Student: The target is a DUF424 family protein from the TACK group: MACDEASRKQGFYVKVHCANDQVLVAACDAELLGKAIRTKGGLDIYVSERFYGGSLMTPEDALEAMKSATSLNLMGNRIVNLALSSKIGHPDSVMVVGGVAHLILIHV

The starting design is a 66-residue minibinder: RKIIAISKKNRKESRRAVRRLVRAFEEAAAEAEEGELSEEKVEEFLDTIKELELQFEAFLEENEQQ

Here is the predicted structure of the unmutated complex.
């Protein structure tokens, strides 16, 4: 078992937005925070620090936060793969914008 | 309890789900103005609403791989 994964920064930024009975977890791959993603139409989607810029979490802590949420907004190939591997969401529901996976789930 | 995945395949249902989520934050912003939370928290709710609406428009118009 190699230690390379533990020595690499593979964290995620996770911000919890609570409003009444909603617990919205906005999470992104840590390396994406604050960057712009160019859409096909030429518009930039920003990986907003105000929306995603919460706590830097390990995969395990990020997963726990995702399981506690009523809604998820996940930006990045790594965080989306983490969710799918834990049976959160389905591959059919992943949107790809500018080569970056985005998964939005809302409990109604 | 029902889970809605936001996607182009279920656009009408996606729009309703996003709108419901936005309304929860709108209601929270109104309550925070009544003095339960700081003005800083009101601003956070409004920023969250703006981001959700912006992303919804972008994602449904710019989905390249599904």
């Amino acid at each position: 078992m190699a230690c390379d994964e533990a020595s690499r920064k593979q964290g995620f930024y996770v911000k919890v937005h609570c409003a009444n009975d909603q617990v919205l977890v906005a999470a992104c791959d840590a390396e994406l925070l604050g960057k712009a993603i160019r859409t096909k139409g030429g518009l930039d989607i920003y990986v907003s620090e105000r929306f995603y810029g919460g706590s830097l979490m390990t995969p395990e802590d990020a997963l726990e936060a995702m399981k506690s949420a009523t809604s998820l907004n996940l930006m990045g190939n790594r965080i989306v793969n983490l969710a799918l591997s834990s049976k959160i969401g389905h591959p059919d529901s992943v949107m790809v914008v500018g080569g970056v996976a985005h998964l939005i789930l809302i409990h109604v | 309890r029902k889970i809605i995945a936001i996607s182009k395949k279920n656009r009408k249902e996606s729009r309703r789900a996003v709108r419901r989520l936005v309304r929860a934050f709108e209601e929270a912003a109104a309550e925070a103005e009544e003095g339960e939370l700081s003005e800083e928290k009101v601003e956070e709710f409004l920023d969250t609403i703006k981001e959700l609406e912006l992303q919804f428009e972008a994602f449904l118009e710019e989905n390249e791989q599904q």

How does it sit?

Tutor: Its first strand pairs with the target's I104 to V108 stretch through backbone hydrogen bonds. Its first helix lays L21 and F25 around target L24, and its second runs from target R50 and F51 toward M95 and K40. All structures and binding outcomes here are computed predictions, not measurements.

Student: What about K2->R/L21->I/F25->W/F45->L? K2 pairs with target V108, L21 touches target Q22, L24, S71 and I106, F25 touches target H17, A19 and L24, and F45 only grazes the surface.

Tutor: A large predicted loss. W25 adds target C18 and Q22, but I21 keeps only I106. Isoleucine branches nearer the backbone and may fill leucine's space poorly, though the other changes could contribute.

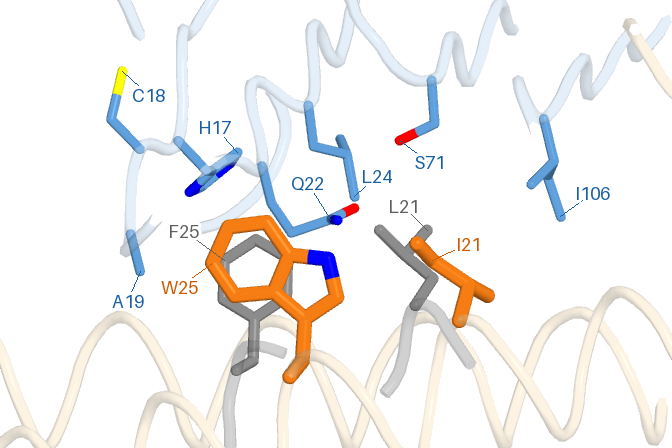
F25->W and L21->I near target L24 and I106, with old side chains gray, new ones orange and target residues blue. Only one of the repeated predictions is pictured each time, with dashes for its possible hydrogen bonds; the text follows the consensus of the predictions, so the two can differ.

Student: And L21->H/D47->E/F59->L/E62->F? Besides L21's contacts, D47 forms a salt bridge with target R50, F59 meets target M95, V97 and H102, and E62 hydrogen-bonds to the target backbone at K40 and G41.

Tutor: It underperforms badly in silico. The salt bridge survives, but H21 trades packing on L24 and S71 for a hydrogen bond to Q22, L59 loses V97, and phenylalanine cannot supply E62's hydrogen bonds. Several costs probably add up.

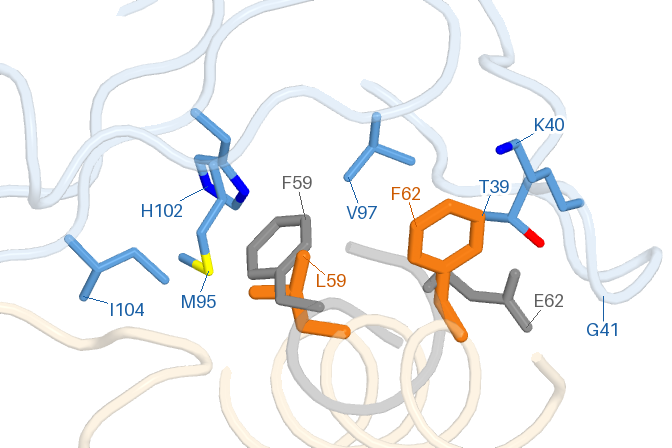
E62->F and F59->L beside target K40, G41, M95 and H102.

Student: How does L21->I/F25->N/E51->P/Q65->D fare? L21 and F25 flank target L24, E51 rests on target F51, and Q65 has no steady partner.

Tutor: It is predicted to be severely damaging, with no reliable bound arrangement. Asparagine removes an aromatic surface, and proline tends to disrupt helices; either might be responsible.

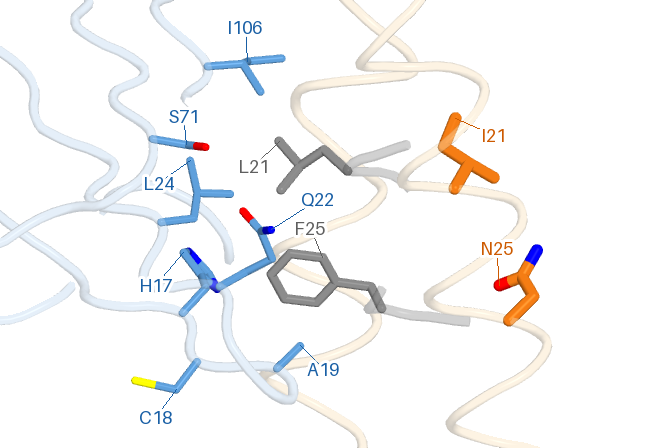
F25->N and L21->I laid onto the earlier design's pose, near target H17, A19 and L24.

Student: Take L21->P/F45->M/L52->K/E64->D. Both leucines touch target L24, and L52 also meets target F51. F45 and E64 are marginal contacts.

Tutor: The predicted loss is large, and the binder's placement is uncertain. Plausibly, proline distorts the first helix while lysine brings charge into a hydrophobic patch.

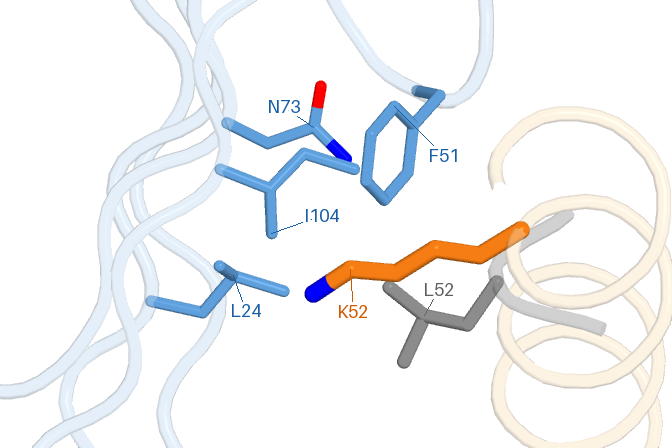
L52->K laid onto the earlier design's pose, near target L24 and F51.

Student: What of I6->F/R20->L/L21->Y/E27->T? I6 pairs with target I104 and, like L21, touches target I106. R20 leans on target V108, and E27 brushes target N20.

Tutor: This variant falls far behind in silico and has no dependable pose. Two new rings near I106 may crowd the interface.

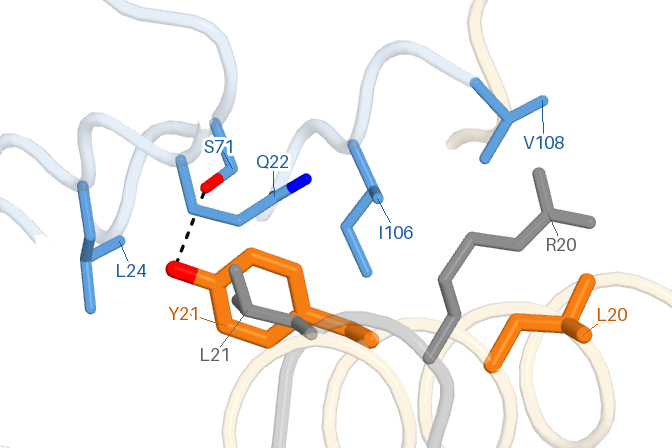
L21->Y and R20->L near target L24, I106 and V108.

Student: And L21->R/F25->I/E51->K/E64->Q? That replaces the pair around target L24, the glutamate on target F51 and one skimming target K40.

Tutor: Again a heavy predicted loss, without a trustworthy complex. A charge at 21 and a smaller side chain at 25 probably undermine the hydrophobic center.

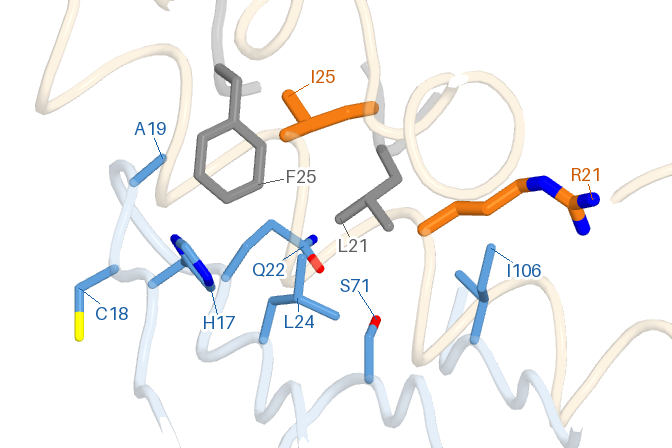
F25->I and L21->R laid onto the earlier design's pose, near target H17, L24 and I106.

Student: What happens with K2->H/S7->G/D47->S/A58->M? K2 lies on target V108, S7 grazes target M95, D47 bridges to target R50, and A58 touches target I45.

Tutor: It outperforms the start in silico and becomes the best design so far. H2 keeps the backbone pairing, S47 touches R50 without a salt bridge, and M58 reaches target L43 as well as I45. That extra hydrophobic contact may help, but it isn't tested alone.

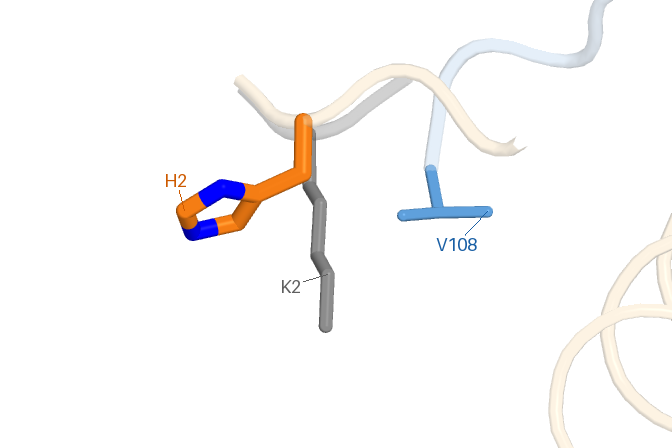
K2->H beside target V108.

Student: From there, I4->V/R20->M/M58->V/F59->I? I4 pairs with target I106 and shares target V108 with R20. M58 covers target L43 and I45, and F59 meets target I45, M95, V97 and H102.

Tutor: A predicted gain, so all four carry forward. V4 and M20 keep their predecessors' contacts, while V58 retains only I45 and I59 only M95. E62 regains target T39. The contacts don't readily explain the improvement.

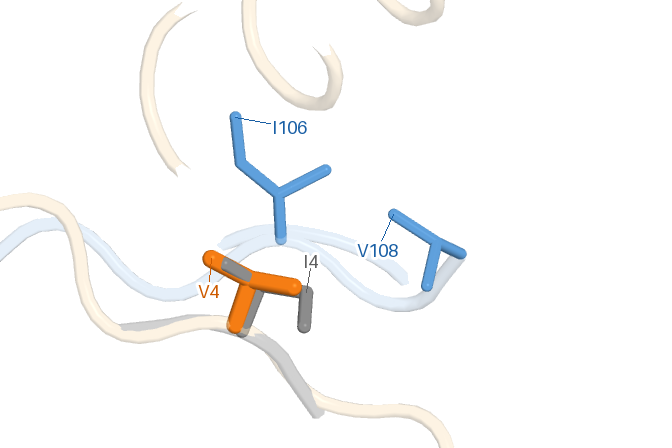
I4->V beside target I106 and V108.

Student: How about I3->L/I6->Y/A17->V/Q55->T? I3 sits on target L105 and H107, I6 and A17 touch target I106, and Q55 hydrogen-bonds to target Y52 and N73.

Tutor: It is predicted to be very damaging, and no convincing pose emerges. Larger residues at 6 and 17 may crowd the strand pairing, and threonine is probably too short for glutamine's bonds.

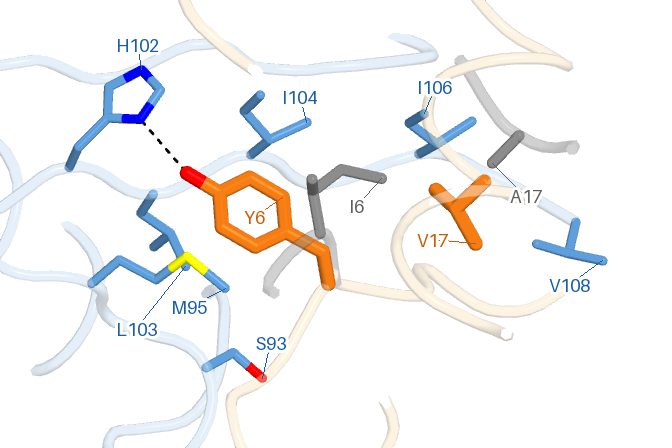
I6->Y and A17->V near target M95, I104 and I106.

Student: And H2->R/L21->Q? H2 pairs with target V108; L21 currently touches target Q22, L24 and I106.

Tutor: It underperforms in silico. R2 preserves the contacts, whereas Q21 gains a hydrogen bond to target S71 but loses Q22 and L24. That suggests a polar bond is a poor exchange for leucine's packing.

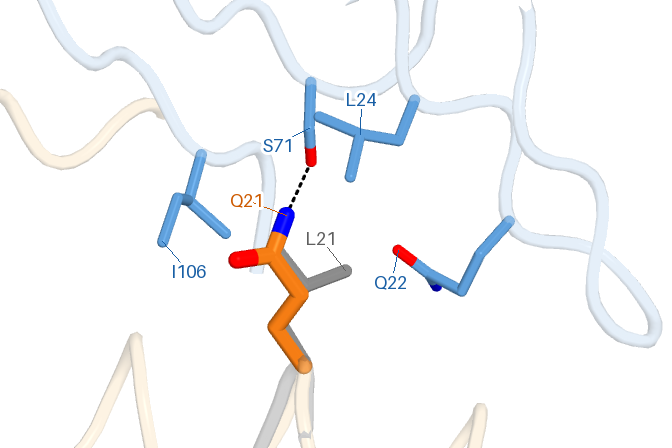
L21->Q among target Q22, L24, S71 and I106.

Student: What about G7->V/F25->L/V58->L/Q65->E? G7 skims target M95, F25 covers target H17, A19 and L24, V58 touches target I45, and Q65 now hydrogen-bonds to target G41's backbone.

Tutor: A steep predicted loss, with the docking left unresolved. Removing F25's ring is one suspect; valine might also strain the loop at 7.

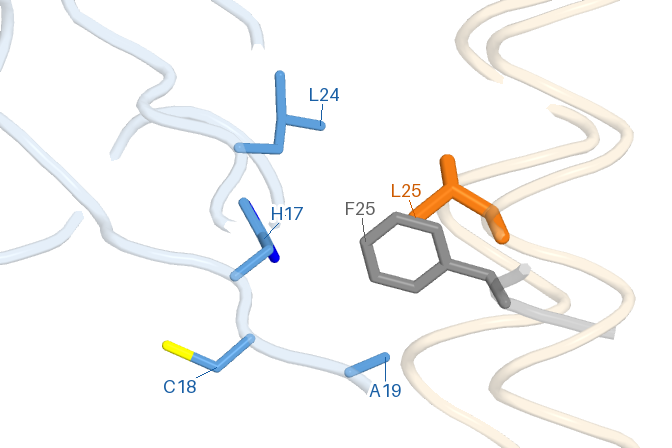
F25->L near target H17, C18, A19 and L24.

Student: Consider G35->A/V58->I. G35 has no stable target contact, and V58 rests on target I45.

Tutor: This is predicted to be advantageous, and it becomes the best design so far. The partners stay the same. Isoleucine may cover I45 more fully, and alanine generally stabilizes a helix better than glycine, so either could account for it.

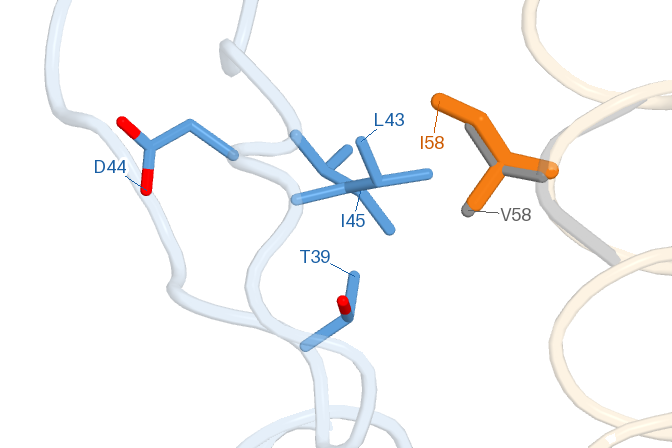
V58->I near target L43 and I45.

Student: And M20->Y/K41->R? M20 touches target V108, and binder K41 has no regular partner.

Tutor: The pair is predicted to be tolerated, with no clear gain, and isn't kept. Y20 also lies on V108 and R41 stays uninvolved, so position 20 seems to have room for different side chains.

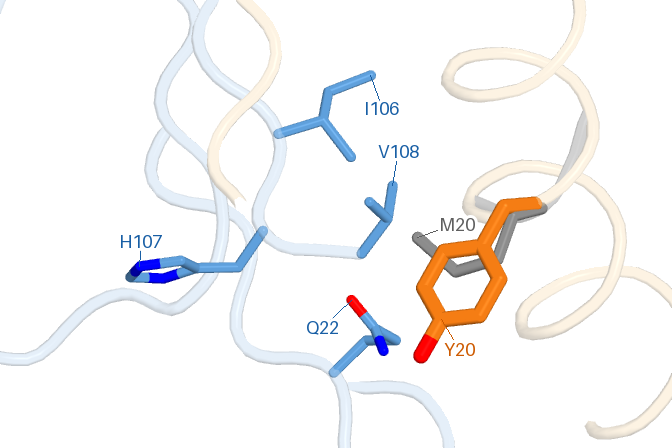
M20->Y near target Q22 and V108.

Student: How does I3->A/E31->K/E44->I/L52->V do? I3 covers target L105 and H107, E31 brushes target N20, E44 now forms salt bridges with target K15 and R50, and L52 meets target L24 and F51.

Tutor: It shows a predicted loss. A3 gives up L105, I44 loses both salt bridges, and V52 and the unchanged L21 both lose L24. Thinner packing and lost charge pairing probably both matter.

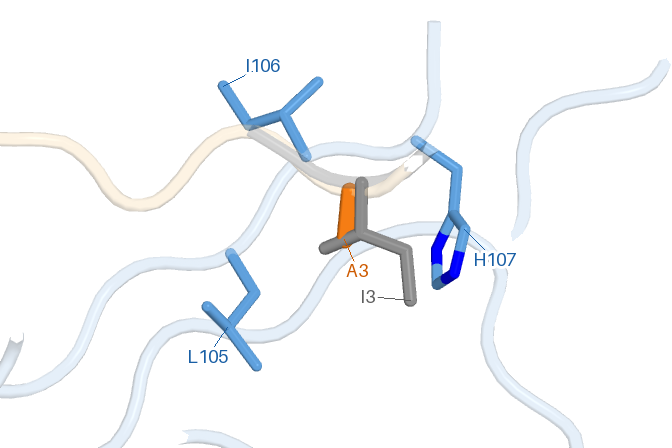
I3->A beside target L105 and H107.

Student: What of K8->P/M20->Y/E51->T/E61->Y? K8 lacks a steady partner, M20 touches target V108, E51 touches target F51, and E61 grazes target L43.

Tutor: It comes out about level in silico, so the best design so far stands. P8 reaches target M95, Y20 hydrogen-bonds to target Q22, Y61 settles on L43, and T51 keeps F51. Binder T48 loses packing on target H17. The added contacts bring no evident net benefit.

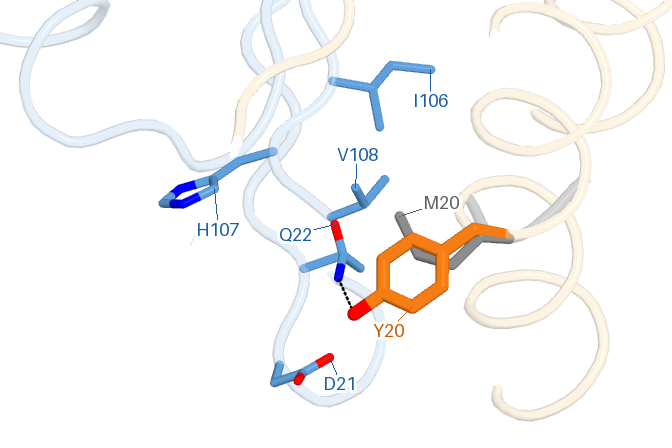
M20->Y near target D21, Q22 and V108.

Student: And I6->L/E51->A/I58->A/E61->L? I6 touches target I104 and I106, E51 target F51, and I58 target I45, while E61 skims target L43.

Tutor: The variant underperforms in silico. Those contacts persist, and A58 and L61 both touch L43, so the partners alone don't explain it. The alanines may bury less surface, or leucine may suit the strand's end less well.

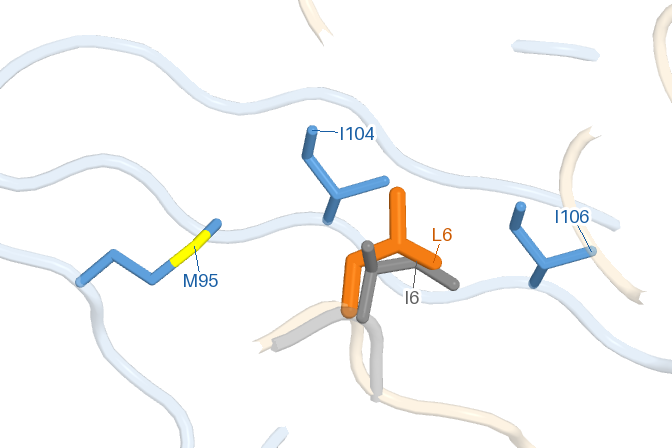
I6->L near target M95, I104 and I106.

Student: Which design is best overall?

Tutor: The one reached with G35->A/V58->I: RHIVAIGKKNRKESRRAVRMLVRAFEEAAAEAEEAELSEEKVEEFLSTIKELELQFEIILEENEQQ

Relative to the start, it carries K2->H/I4->V/S7->G/R20->M/G35->A/D47->S/A58->I/F59->I. It outperforms the start by a wide margin in silico, with a confidently predicted interface.

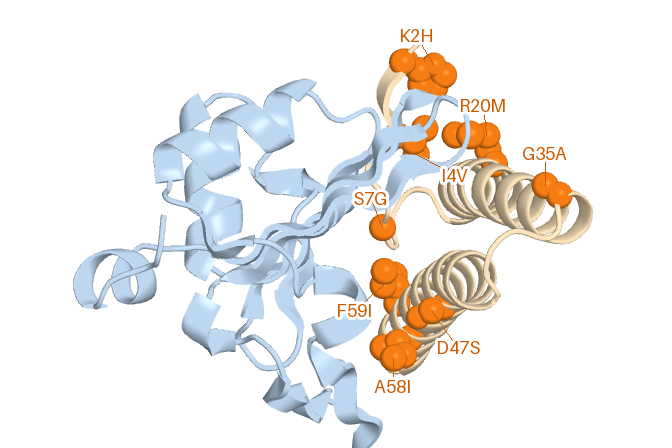
The whole final complex, with the target pale blue, the binder pale orange and side chains that differ from the start as orange spheres.

Student: So what does this target want from a binder?

Tutor: The predictions favor a strand paired with target I104 to V108, with aliphatic side chains at binder positions 3, 4 and 6 and a small A17 nearby. Around target L24 they favor L21, F25 and L52: every variant replacing one loses ground, though always alongside other changes.

The favored second helix places E44 by target K15 and R50, hydrogen-bonds T48 to target H17 and Q55 to target Y52 and N73, and sets isoleucines at 58 and 59 against target I45 and M95. Position 20 accepts methionine or tyrosine, and the salt bridge at 47 appears dispensable.

The predictions argue against polar or charged residues in the hydrophobic center, prolines within the helices, bulky rings at 6 or 21, and trimming I3 or L52. Extra contacts at the rim don't by themselves bring a predicted gain.